Researcher: The target is an Ivy family inhibitor of c-type lysozyme from Methylobacterium, and the site spans several loops with neighbouring helices and strands.

Target sequence: MRTLLAALFLAATAGEAVAADVYLFDLLHRPDYKRAYSAMLKSNPALPKWVAAYSRTLNGPSQAAKDISADGETYLLADVCKVHDCMDHKLQVIFSPDGRQAWGRLYENGNISWIGRPSPGLRKAAEQIEF

Starting nanobody: EVQLVESGGGLVQPGGSLRLSCVGSGRTISINIMGWYRQAPGQEPEFLARIHTSGKIYYADSVKGRFTISRDLAKSTVYLQMDYLKPEDTAVYYCNAMFPGGFTDAWGQGTQVTVSS

How do they meet?

Modeller: The structures and binding changes here all come from computer prediction, with nothing measured at the bench. Numbering runs sequentially along each chain, without an antibody scheme. The binder's CDR1 and CDR2 face target Y23, F25, D26 and H29, its framework meets target T57 to N59, and CDR3 reaches the region around target P61 and C81.

Researcher: What does I33V do in CDR1, where the isoleucine rests against target Y23?

Modeller: Predicted binding is essentially unchanged, so the starting design remains the parent, the best design so far. Valine also reaches Y23, suggesting that the extra carbon adds little in this pose.

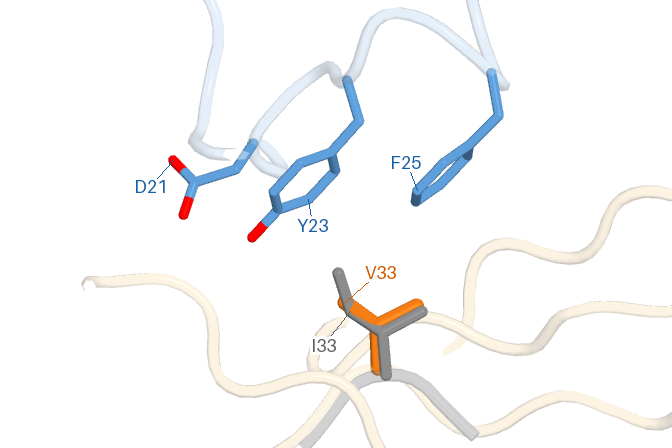
I33V near target D21, Y23 and F25, with the old side chain gray, the new one orange and target residues blue. Throughout, dashed lines are the polar contacts of just the one model drawn; the text goes by what most predictions agree on, which may be fewer bonds.

Researcher: Binder H52, in CDR2, touches target Y23 and hydrogen bonds to D26. What about H52F?

Modeller: It is predicted to diminish binding and is dropped. No reliable pose emerges, but phenylalanine cannot form that hydrogen bond, which may account for the loss.

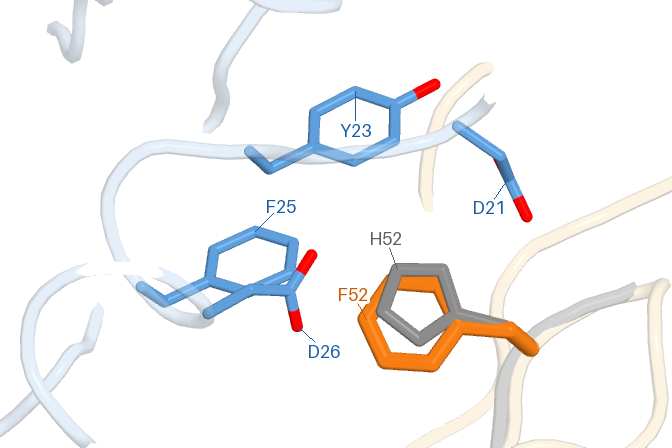
H52F laid onto the parent's pose, beside target D21, Y23, F25 and D26.

Researcher: In CDR3, F103 sits among target P61, S62, Q63, D79, V80, C81 and C86. How does F103W fare?

Modeller: Predicted binding is much stronger, and this candidate becomes the parent. Tryptophan keeps those neighbours except S62 and reaches target K90, so its larger ring probably fills the site better. Elsewhere, a backbone hydrogen bond between binder F47 and target T57 disappears.

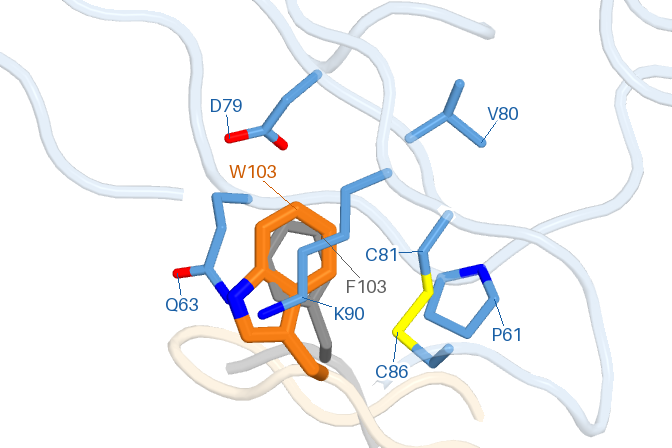
F103W among target P61, Q63, D79, V80, C81, C86 and K90.

Researcher: Nearby in CDR3, D105 lies against target P61. What happens with D105S?

Modeller: The substitution is predicted to destabilize the complex, so aspartate stays. Serine only grazes P61, binder W103 loses target K90, and the bond from binder F47 to target T57 returns. Aspartate may help position CDR3.

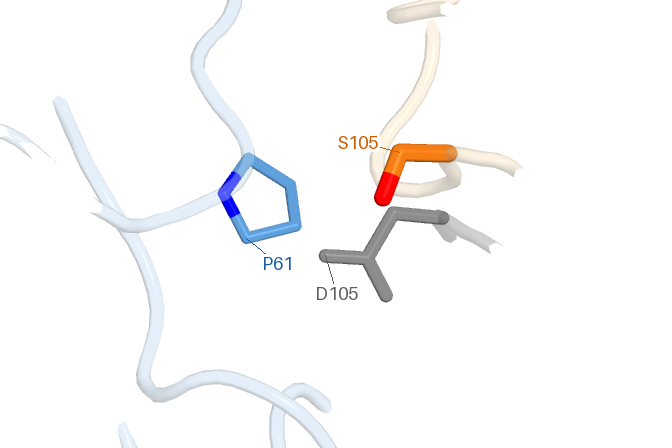
D105S beside target P61.

Researcher: And D105V, at that same contact with target P61?

Modeller: Predicted binding is far weaker than the parent's. Valine maintains the P61 contact, so touching proline seems insufficient. The same changes appear at binder W103 and F47 as with serine, hinting that aspartate's charge or shape matters to how the loop sits.

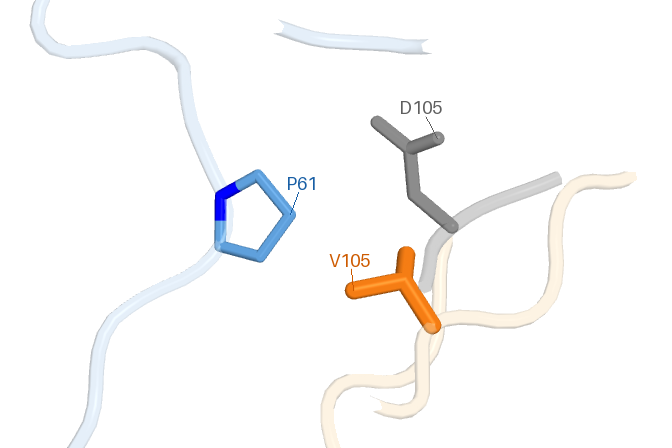
D105V beside target P61.

Researcher: Suppose W103H and D105M come together, changing the ring that reaches target K90 and the aspartate against P61?

Modeller: The pair is predicted to diminish binding sharply and is discarded. There is no dependable pose to inspect. A smaller, more polar ring could fill the site poorly, but the two effects cannot be separated.

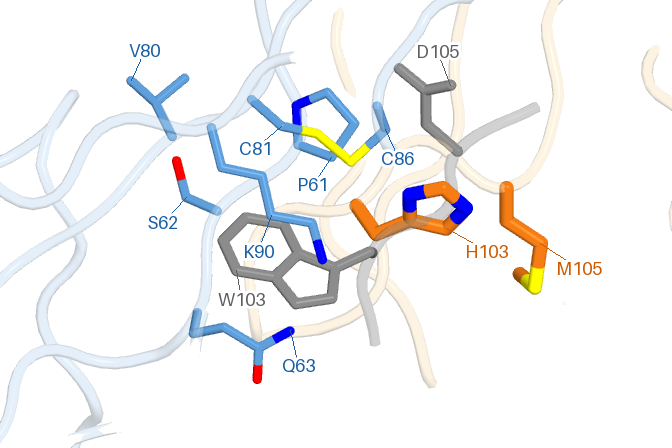
W103H and D105M laid onto the parent's pose, near target P61, Q63, C81, C86 and K90.

Researcher: Back in CDR2, Y58 leans on target D26 and H29. What does Y58F do?

Modeller: It leaves predicted binding about level, and the parent stands. Phenylalanine touches both residues, so the tyrosine hydroxyl appears dispensable.

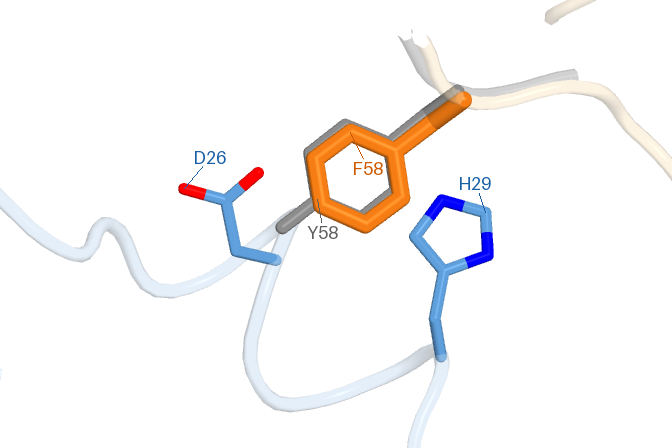
Y58F beside target D26 and H29.

Researcher: How about I33Q, replacing the isoleucine against target Y23?

Modeller: That is predicted to destabilize the complex severely, so it is set aside. Its placement is uncertain. Since valine is tolerated, the target's ring probably suits a compact hydrophobic partner better than a flexible polar amide.

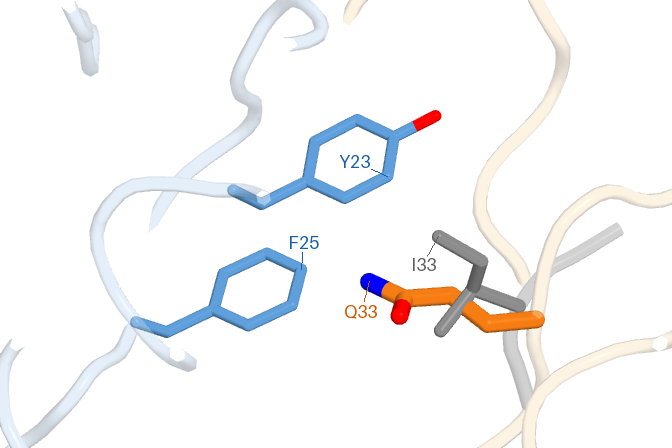
I33Q laid onto the parent's pose, near target Y23 and F25.

Researcher: What if Y58N alters the contact with target D26 and H29, while D105L alters the one with P61?

Modeller: Predicted binding is much weaker, and neither is kept. The contacts cannot be read with confidence. Losing binder D105 is a plausible cause, given its single substitutions, though asparagine may contribute too.

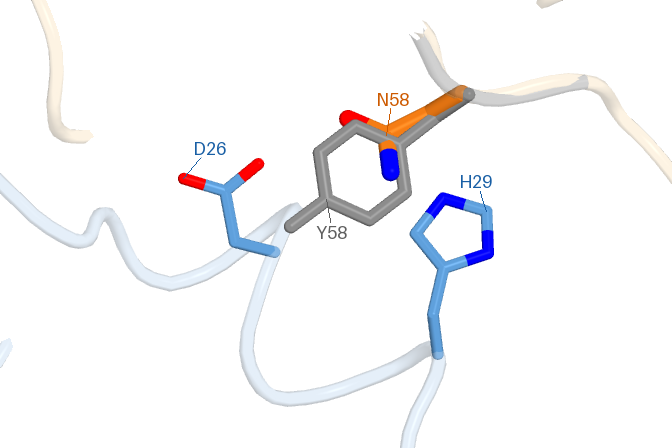
Y58N laid onto the parent's pose, beside target D26 and H29.

Researcher: Binder W103 spans the site from target P61 to K90. What comes of W103M?

Modeller: Methionine is predicted to diminish binding greatly. It still touches target Q63, D79, V80, C81 and C86 but misses P61 and K90, and binder F47 regains its bond to target T57. A slender hydrophobic chain apparently cannot replace the broad ring.

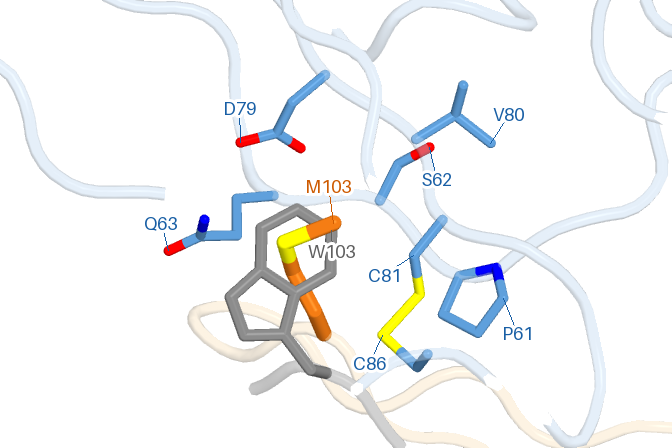
W103M among target P61, S62, Q63, D79, V80, C81 and C86.

Researcher: And W103Q, replacing the same ring with those same contacts?

Modeller: Here predicted binding is far weaker, so tryptophan stays. No trustworthy pose results, but glutamine, like methionine, lacks the flat aromatic surface this site seems to favor.

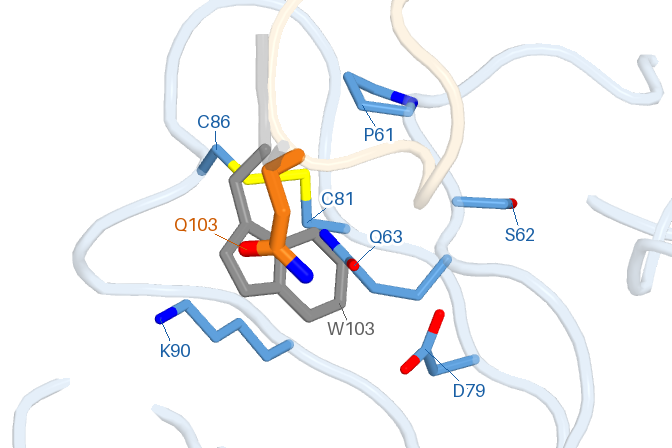
W103Q laid onto the parent's pose, near target P61, Q63, D79, C81, C86 and K90.

Researcher: Take Y58D with D105A, where the old residues touch target D26 and H29, and P61, respectively. What happens?

Modeller: Together they are predicted to destabilize the complex greatly, leaving the parent in place. With the pose unresolved, contacts offer no explanation. This candidate also removes binder D105, so it says little about aspartate at 58 by itself.

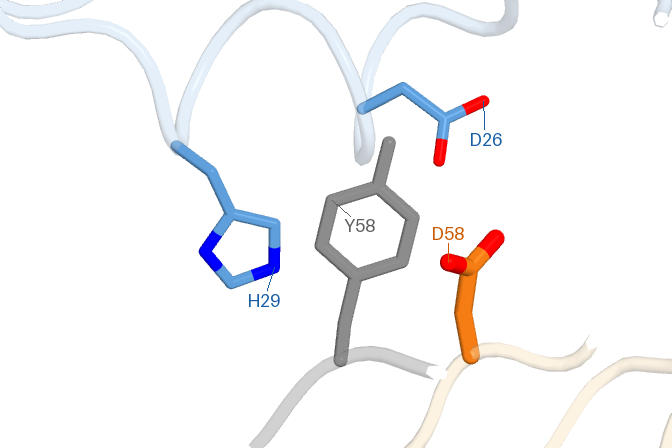
Y58D beside target D26 and H29.

Researcher: What about H52T with Y58D? The histidine touches target Y23 and bonds to D26, while the tyrosine touches D26 and H29.

Modeller: This combination is predicted to boost binding and becomes the parent. Binder T52 contacts target Y23 and F25, while binder D58 touches F25 and hydrogen bonds to target H29.

The pose also shifts. Binder Y37 trades target L58 and N59 for G60 and V83, the backbone of binder P45 bonds to target N59, and binder M98 leaves target Y23. Two smaller side chains may let the nanobody settle differently, making histidine's bond unnecessary, but neither substitution can take the credit alone.

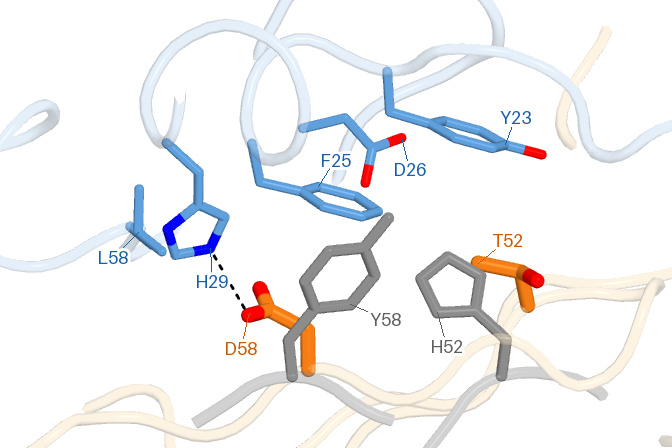
H52T and Y58D near target Y23, F25, D26, H29 and L58.

Researcher: In this parent, binder I33 still rests on target Y23. What does I33V do here?

Modeller: Now it is predicted to stabilize the complex, and it is carried forward. Valine keeps the Y23 contact, and the differences lie elsewhere. Binder T52 gains a hydrogen bond to target D21, binder M98 reaches target C86, and the backbone of binder W103 bonds to target Q63. A backbone bond between binder P100 and target A64 is lost. The shorter side chain may give the shifted pose room to adjust, which would explain why a previously neutral substitution now helps.

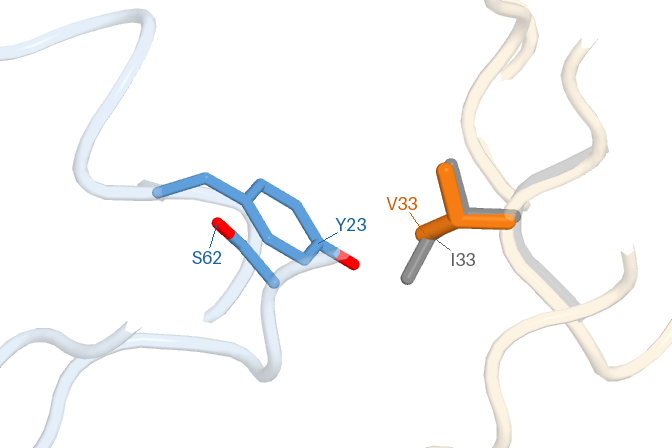
I33V near target Y23 and S62.

Researcher: In CDR2, R50 lies against target F25 and hydrogen bonds to the backbone of L58 and G60. How does R50K fare?

Modeller: Predicted binding is much weaker, so arginine is retained. The candidate has no reliable pose. Lysine preserves the positive charge, so the likely loss is arginine's flat guanidinium group, which can bridge separate backbone carbonyls.

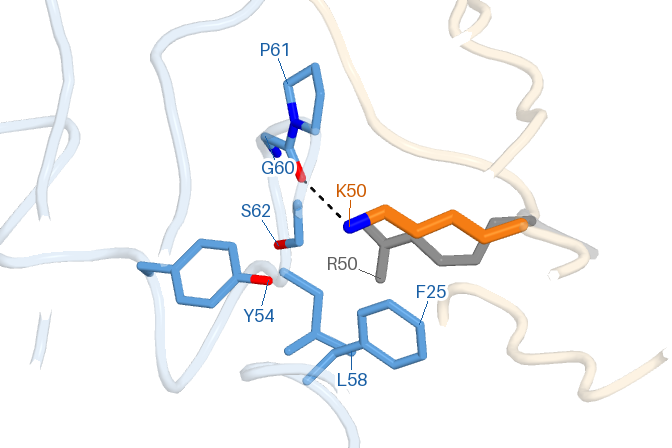
R50K laid near target F25, Y54, L58, G60, P61 and S62.

Researcher: Which design comes out best overall?

Modeller: The one carrying I33V, H52T, Y58D and F103W. Its predicted binding is far stronger than the starting design's, and its interface is modelled with confidence.

Final sequence: EVQLVESGGGLVQPGGSLRLSCVGSGRTISINVMGWYRQAPGQEPEFLARITTSGKIDYADSVKGRFTISRDLAKSTVYLQMDYLKPEDTAVYYCNAMFPGGWTDAWGQGTQVTVSS

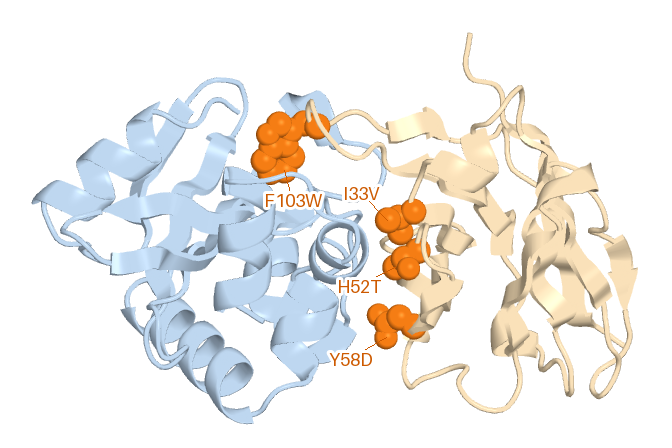
The final complex, with the target pale blue, the binder pale orange and side chains that differ from the start as orange spheres.

Researcher: So what does this target want from a binder?

Modeller: The predictions favor a broad aromatic side chain at binder position 103, ideally tryptophan, against target D79, C81, C86 and K90. They also favor arginine at binder 50 to bond with the target's backbone, and aspartate at binder 105, which ends up against target C86, although its role remains unclear.

Facing target Y23, F25 and H29, they prefer compact binder residues: hydrophobic valine at 33, with threonine at 52 and aspartate at 58 as a pair. Binder K56 forms salt bridges with target D21 and D26, and the framework covers target V83 and H84, but no substitution tests those contacts directly.

The predictions argue against shrinking binder W103, replacing D105, or placing glutamine at 33, phenylalanine at 52 or lysine at 50. They also suggest revisiting a neutral substitution once the pose has moved.